Scientist: How does a small helical binder cover a broad, greasy surface with charged residues along its edges? That is the problem posed by this Bacteroidota protein of the polyketide cyclase/dehydrase and lipid transport family.

The target sequence is MAERSKCLAGIKMTTYESQIKSINASAEAIFNNLSDLEKLRPVVEQVHDDRIKDINITSDSIYCTIDPIGEIGVKMIETEAFKTIKFASEKSPIEFNMWIQLVEKSENDTRMKLTIKADVPLMFKMMLSEPLSKGIDILAENLSKLPY

The starting design, a 75-residue minibinder, is NREEFRREREEAREAFRIKLSKLFRRYRSRDDDDDDDMTEEEFEYMAEFFMVIFELFMRIAEALLERFERRKRRQ

In silico complex, binder last:
């Protein structure tokens, strides 16, 4: 709350959402795979970028060092079993939260949406709108393809 | 496929860089009595941060696609 007023020059809390994705799995299966970040280690290890180093993954956090930004991370701060997984930024220049929402329609049919809420400097807001919305939607699409 | 996604990633990266370039030119041309308090150094840092984050999103998405394609090959 206070961070939204941190700079009178126009930090604004902005929300970016994916489209809703359909997954042929139960909400429990999806939740169990996405709420344990160790299970995402194979994906993280396939991200090849010379700027990323010192990657540290635990069940509820991922930290790394990214040149020239420095240390950055995300930590799981809240869960609602089979419905919601929420992450918060750690040491990021921009404060953000990200969460995954699940709505089970049947044992083999679950809807998923990703949301990011971030303190974006106002002069960047318009420029970032399309790229970030597309980026989170692509991420959600590819997450929906994982084997659950 | 992966080759197509890689090409699209590179195109998206370049498009994003161009948007940042245009934003920077607008920032430089603004009246300096604007009280946003963002210095040129702070602007460049934020622009770099967003560039890195955008590229990271795309690389993570590519890694997820690779996982999916490996599964298909084994079936």
């Amino acid at each position: 709350m206070a961070e939204r007023s941190k700079c009178l020059a126009g930090i604004k809390m902005t929300t970016y959402e994916s489209q809703i994705k359909s997954i042929n799995a139960s909400a429990e299966a999806i939740f169990n795979n996405l709420s344990d970040l160790e299970k995402l280690r194979p994906v993280v290890e396939q991200v090849h970028d010379d700027r990323i180093k010192d990657i540290n993954i635990t069940s509820d956090s991922i930290y790394c060092t990214i040149d020239p930004i420095g240390e950055i991370g995300v930590k799981m701060i809240e869960t609602e079993a089979f419905k919601t997984i929420k992450f918060a930024s750690e040491k990021s220049p921009i404060e953000f939260n990200m969460w995954i929402q699940l709505v089970e329609k049947s044992e083999n049919d679950t809807r998923m949406k990703l949301t990011i809420k971030a303190d974006v400097p106002l002069m960047f807001k318009m420029m970032l709108s399309e790229p970030l919305s597309k980026g989170i939607d692509i991420l959600a699409e590819n997450l929906s393809k994982l084997p659950y | 496929n992966r080759e197509e996604f890689r090409r699209e990633r590179e195109e998206a990266r370049e498009a994003f860089r161009i948007k940042l370039s245009k934003l920077f030119r607008r920032y430089r041309s603004r009246d300096d009595d604007d009280d946003d308090d963002m210095t040129e150094e702070e602007f460049e840092y934020m622009a770099e941060f967003f560039m890195v984050i955008f590229e990271l999103f795309m690389r993570i998405a590519e890694a997820l696609l690779e996982r999916f394609e490996r599964r298909k090959r084994r079936q």

Colleague: It lays two helices, joined by a loop, across that surface. Every structure and binding effect we discuss is computed rather than measured.

Scientist: Start with the binder's second helix. Any binding penalty from F54->I?

Colleague: Yes, a penalty is predicted. F54 rests against target P131, and isoleucine keeps that contact while also reaching L132. A flat ring may suit this spot better than a branched chain. We keep the starting sequence as the working design.

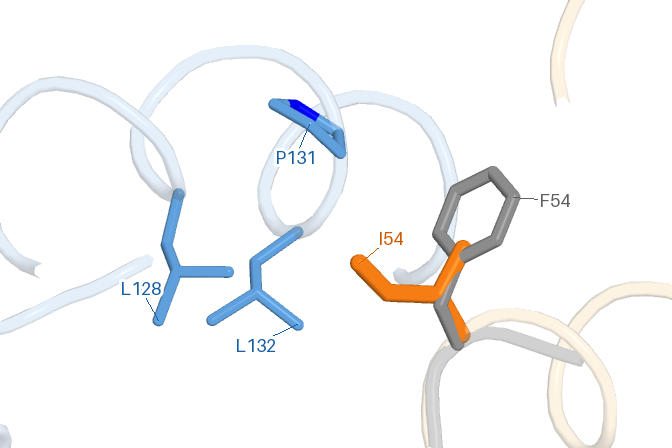
F54->I beside target L128, P131 and L132, with the old side chain gray, the new one orange and target residues blue. Here and below, any dashes link polar atoms that lie close in one sampled model; some don't hold up in repeat predictions, and the text doesn't count them.

Scientist: What is the expected outcome of R30->I, in the loop?

Colleague: Likely impaired binding. The arginine only grazes target M123, and isoleucine has no lasting target contact. So small a change hardly explains the loss.

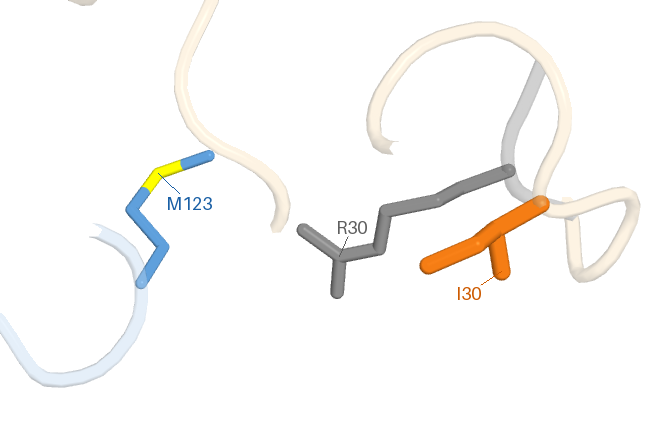
R30->I near target M123.

Scientist: How does F54->A/R67->M compare with the working design?

Colleague: It falls far short in predicted affinity. Binder F54 covers target P131, and R67, near the second helix's end, lies against target P42 and V43. The candidate has no reliable pose, so its new contacts are unknown. Losing the ring may matter, but the two mutations can't be separated.

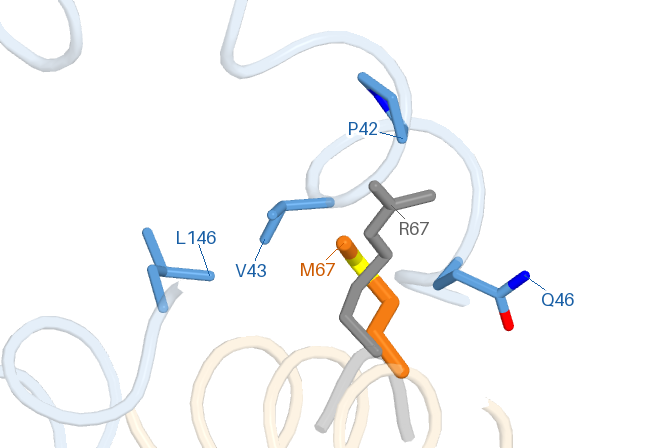
R67->M with target P42, V43, Q46 and L146.

Scientist: Does K19->E/L64->F cost anything?

Colleague: Yes, modelled binding weakens. On the first helix, K19 forms a salt bridge with target E130; glutamate puts like charges together there, though it pairs with target K134. On the second, L64 nestles among target V43, N142, L143 and L146, while phenylalanine meets N33, L34, L40 and L146 in a shifted pose. Repulsion, bulk or both could be responsible.

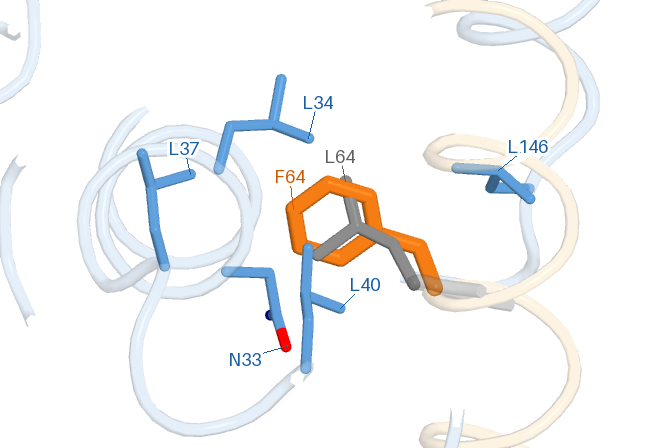
L64->F with target N33, L34, L40 and L146, the old binder laid onto the new pose.

Scientist: What should we expect from F16->W/Y27->Q?

Colleague: Likely much poorer binding. Both sit on the first helix, F16 against target M127, L128 and P131, and Y27 against M123. No dependable pose emerges. Tryptophan may crowd its site, or glutamine may cover methionine poorly.

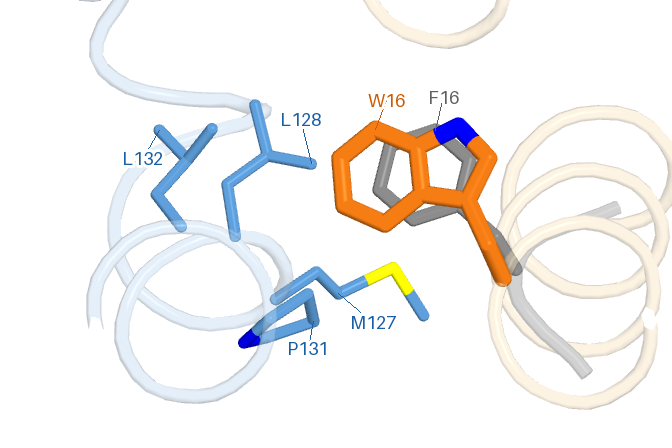
F16->W with target M127, L128, P131 and L132.

Scientist: Where does F49->V stand?

Colleague: Below the working design, by prediction. From the second helix, F49 reaches target I69, I72, P93 and I94. Valine loses I72, and several first-helix residues lose target M127. The smaller side chain probably underfills this hydrophobic patch.

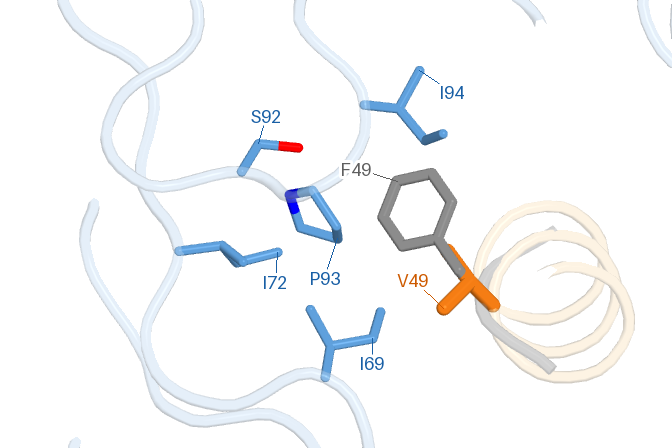
F49->V with target I69, I72, P93 and I94.

Scientist: Any penalty from Y45->W?

Colleague: Yes, a computed one. Y45, a helical turn before F49, lies against target I69 and P93. Tryptophan yields no trustworthy pose, so poor fit of its larger ring is only a guess.

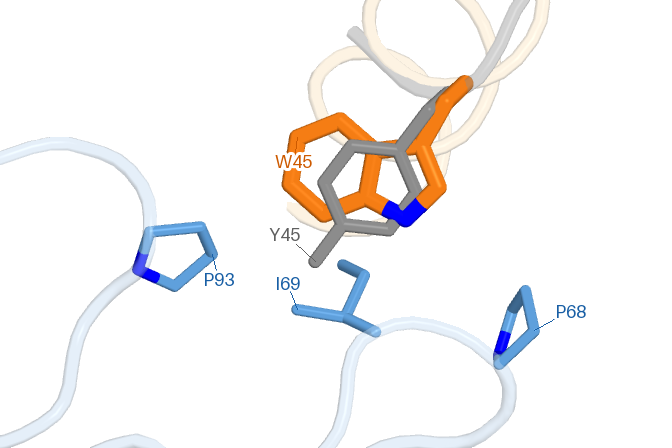
Y45->W with target P68, I69 and P93.

Scientist: And the expected outcome of K19->R?

Colleague: Likely improved binding. Arginine keeps lysine's salt bridge to target E130 and its contact with M127, adding a hydrogen bond to the M127 backbone and contact with P131. Its broad guanidinium group plausibly serves the acid and the backbone at once. Binder I60 also gains target L139. This becomes the working design.

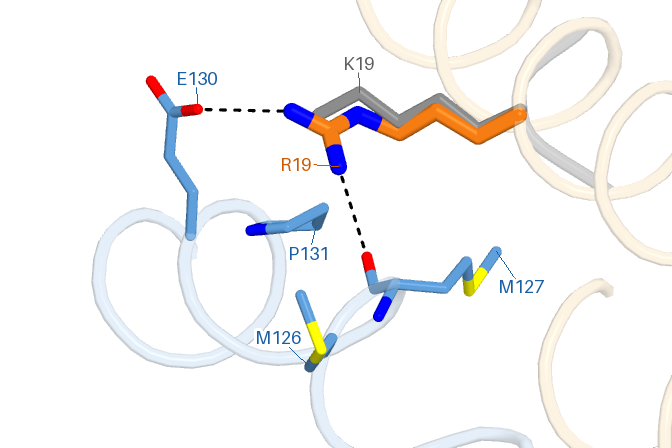
K19->R with target M127, E130 and P131.

Scientist: How does M46->G/R59->K compare?

Colleague: Its predicted affinity is far lower, and its pose is uncertain. In the second helix, M46 touches target I94, P121 and F124, while R59 pairs with target D49 and hydrogen-bonds to the H48 backbone. Glycine removes a side chain and can loosen a helix; lysine keeps the charge but offers fewer hydrogen bonds. Either could hurt.

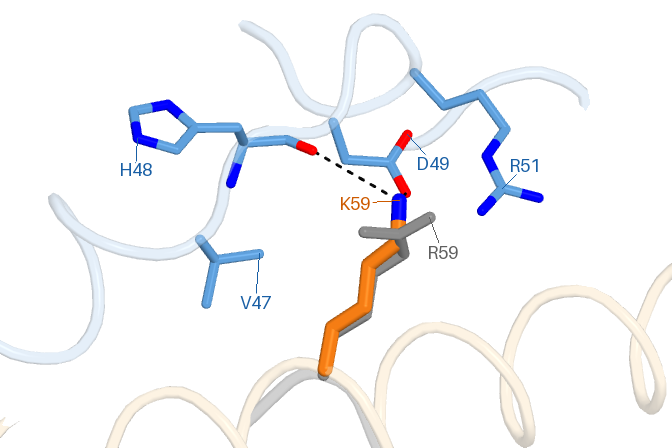
R59->K with target V47, H48, D49 and R51.

Scientist: Is there a cost to V52->Q/R70->T?

Colleague: None is predicted, and no bonus either. Both are on the second helix. Glutamine retains valine's contacts with target R51 and I66 and adds I69, while threonine gives up arginine's faint contact with target Q46. Neither is carried forward.

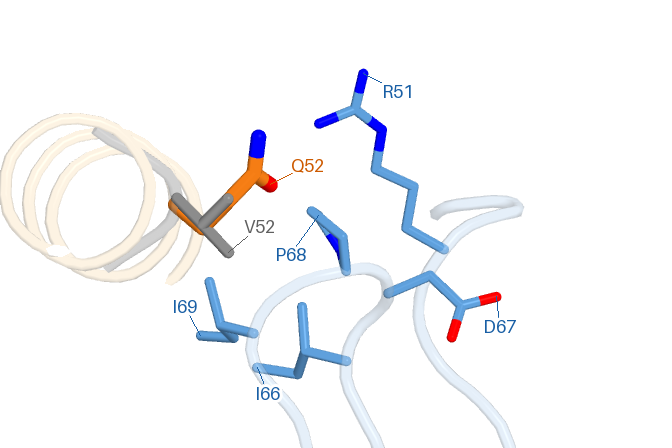
V52->Q with target R51, I66 and I69.

Scientist: What is expected of K22->Q/F68->Y?

Colleague: Likely much stronger binding. On the first helix, K22 has no persistent target contact, whereas glutamine settles against target M127. Late in the second, tyrosine lies against target K145 as phenylalanine does. Binder L20 and L23 gain target L128 and F50 gains V120, though some contacts with M127 and I138 go. The hydrophobic face may seat better, but neither mutation can take sole credit. Both join the working design.

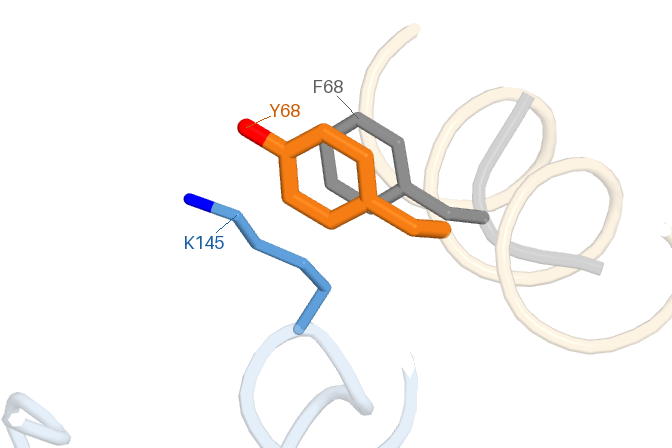
F68->Y beside target K145.

Scientist: How does A12->F measure up?

Colleague: It falls far short in the predictions. This first-helix alanine just brushes target K134 and I138. Phenylalanine engages both, plus P131, but binder R19 loses contact with target M127, and F57 loses I136 and L139. The ring may act as a wedge, disturbing better contacts elsewhere.

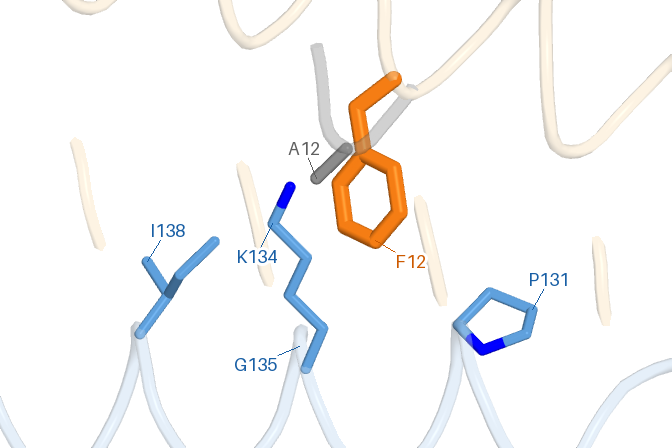
A12->F with target P131, K134, G135 and I138.

Scientist: Any penalty from R26->L?

Colleague: Neither penalty nor bonus in modelled binding. Late in the first helix, arginine touches target M127, and leucine touches both M127 and M123. Either side chain's hydrocarbon portion may suffice. R26 stays.

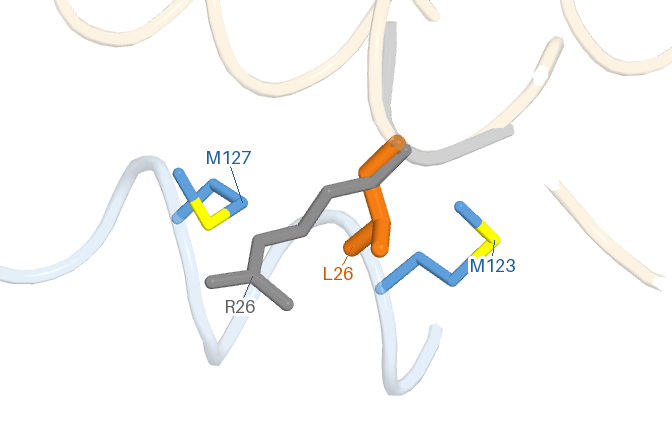
R26->L with target M123 and M127.

Scientist: What is the outlook for L56->I/R67->N?

Colleague: Likely severely impaired binding. Midway along the second helix, isoleucine firms up leucine's light contacts with target I52 and I66. But asparagine gives up arginine's contacts with target P42 and L146, only skimming V43 and Q46, and binder R19 loses its backbone hydrogen bond. Asparagine may be too short and polar, though isoleucine could contribute.

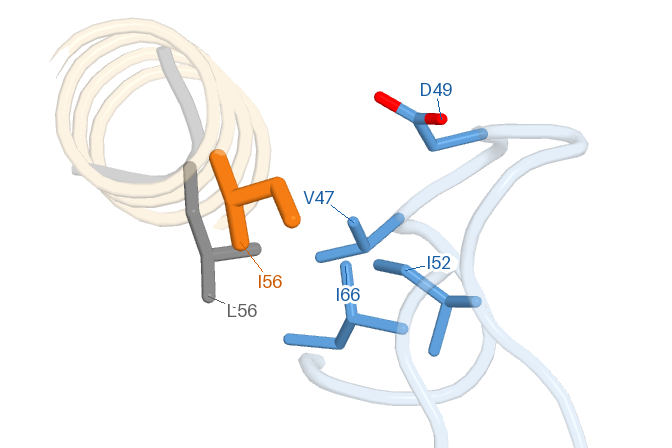
L56->I with target V47, D49, I52 and I66.

Scientist: How does A12->F/R67->L compare?

Colleague: It trails far behind in predicted affinity. Leucine keeps target P42 and trades L146 for V43. Phenylalanine again presses against target P131, K134 and I138, while binder R19 loses M127 and F57 loses L139. A12->F alone does similar damage, so this says little about leucine.

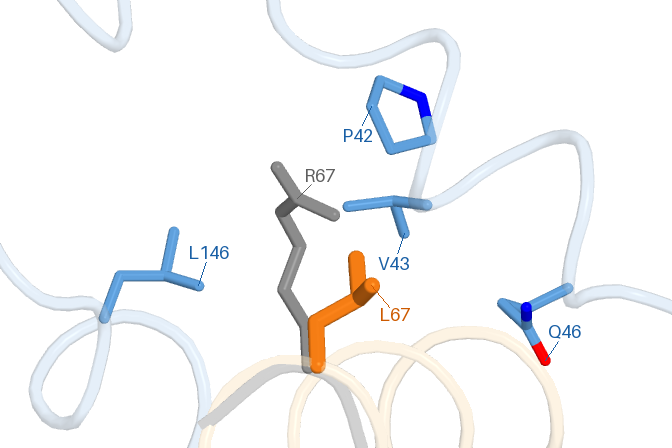
R67->L with target P42, V43, Q46 and L146.

Scientist: Does R67->I carry a penalty?

Colleague: None is computed, nor any gain. Isoleucine also keeps target P42 and exchanges L146 for V43, while binder E66 and R70 pick up target Q46. The positive charge seems dispensable here. The working design keeps R67.

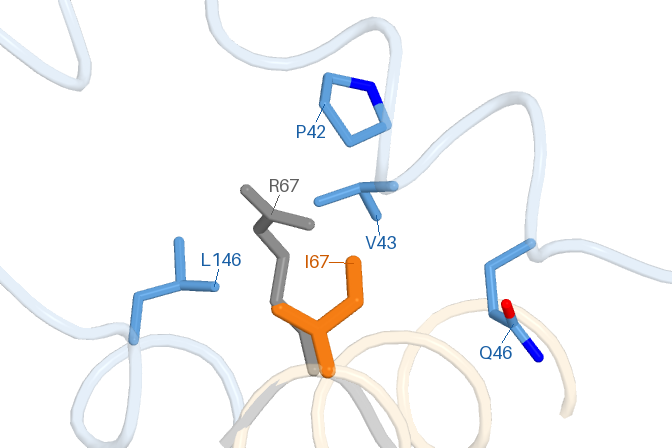
R67->I with target P42, V43, Q46 and L146.

Scientist: What is the expected effect of D36->T?

Colleague: Likely comparable binding. This loop aspartate has no consistent target contact, and threonine only grazes target M123. The position appears peripheral, and D36 stays.

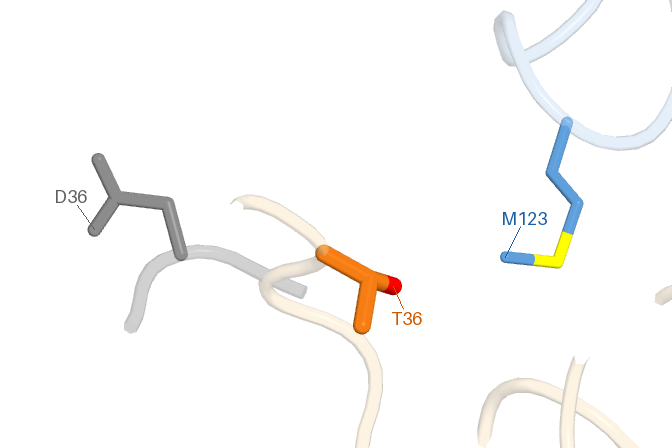
D36->T near target M123, the old binder laid onto the new pose.

Scientist: How does R30->L/M46->L compare?

Colleague: It closely matches the working design in predicted affinity. In the loop, leucine touches target M123, as arginine now does. At binder position 46, leucine keeps target I94 and F124 but loses P121. Hydrophobic coverage seems largely preserved, and neither mutation is adopted.

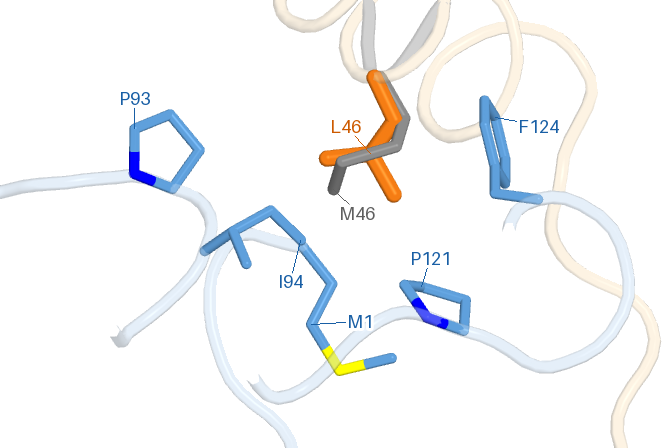
M46->L with target I94, P121 and F124.

Scientist: Any penalty from R70->A?

Colleague: None predicted, and no bonus. Arginine's marginal contact with target Q46 disappears, suggesting it contributes little. R70 stays.

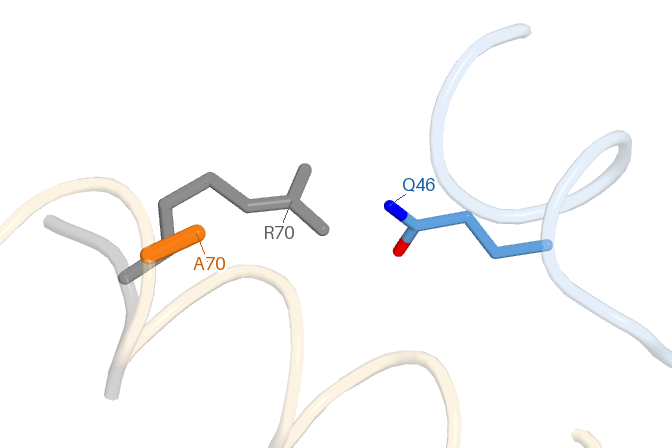
R70->A near target Q46.

Scientist: Which design is best overall?

Colleague: The one carrying K19->R/K22->Q/F68->Y. It is predicted to bind far better than the start, with a confidently modelled interface.

Its sequence is NREEFRREREEAREAFRIRLSQLFRRYRSRDDDDDDDMTEEEFEYMAEFFMVIFELFMRIAEALLERYERRKRRQ

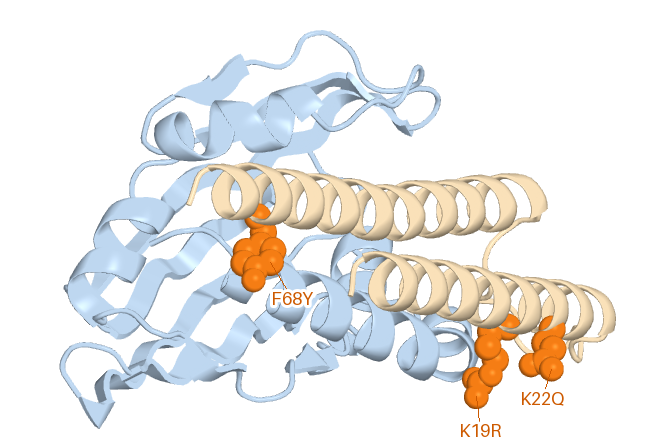
The final complex, with the target pale blue, the binder pale orange and side chains that differ from the start as orange spheres.

Scientist: So what does this target want from a binder?

Colleague: The predictions favor a well-fitted hydrophobic face. Binder F16, L20 and L23 cover target L128 and its neighbors. Y45, F49, F50 and methionine or perhaps leucine at 46 cover the surface from target I69 through I94 to F124. Binder F57, I60 and L64 continue along target L139 and L143. Much of this rests on contacts alone, but single mutations support tyrosine at 45 and phenylalanine at 49 and 54.

At the edges, the predictions favor arginine at binder 19, reaching target E130 and the M127 backbone, and Q22 together with Y68. Binder R59 pairs with target D49, though it is never changed alone. Position 67 accepts arginine or isoleucine, and 26, 36 and 70 show some freedom.

They argue against a bulky ring at binder 12, tryptophan at 45, and β-branched replacements such as isoleucine at 30 or 54 and valine at 49. Above all, a new contact is no gain in predicted binding if it unsettles better ones elsewhere.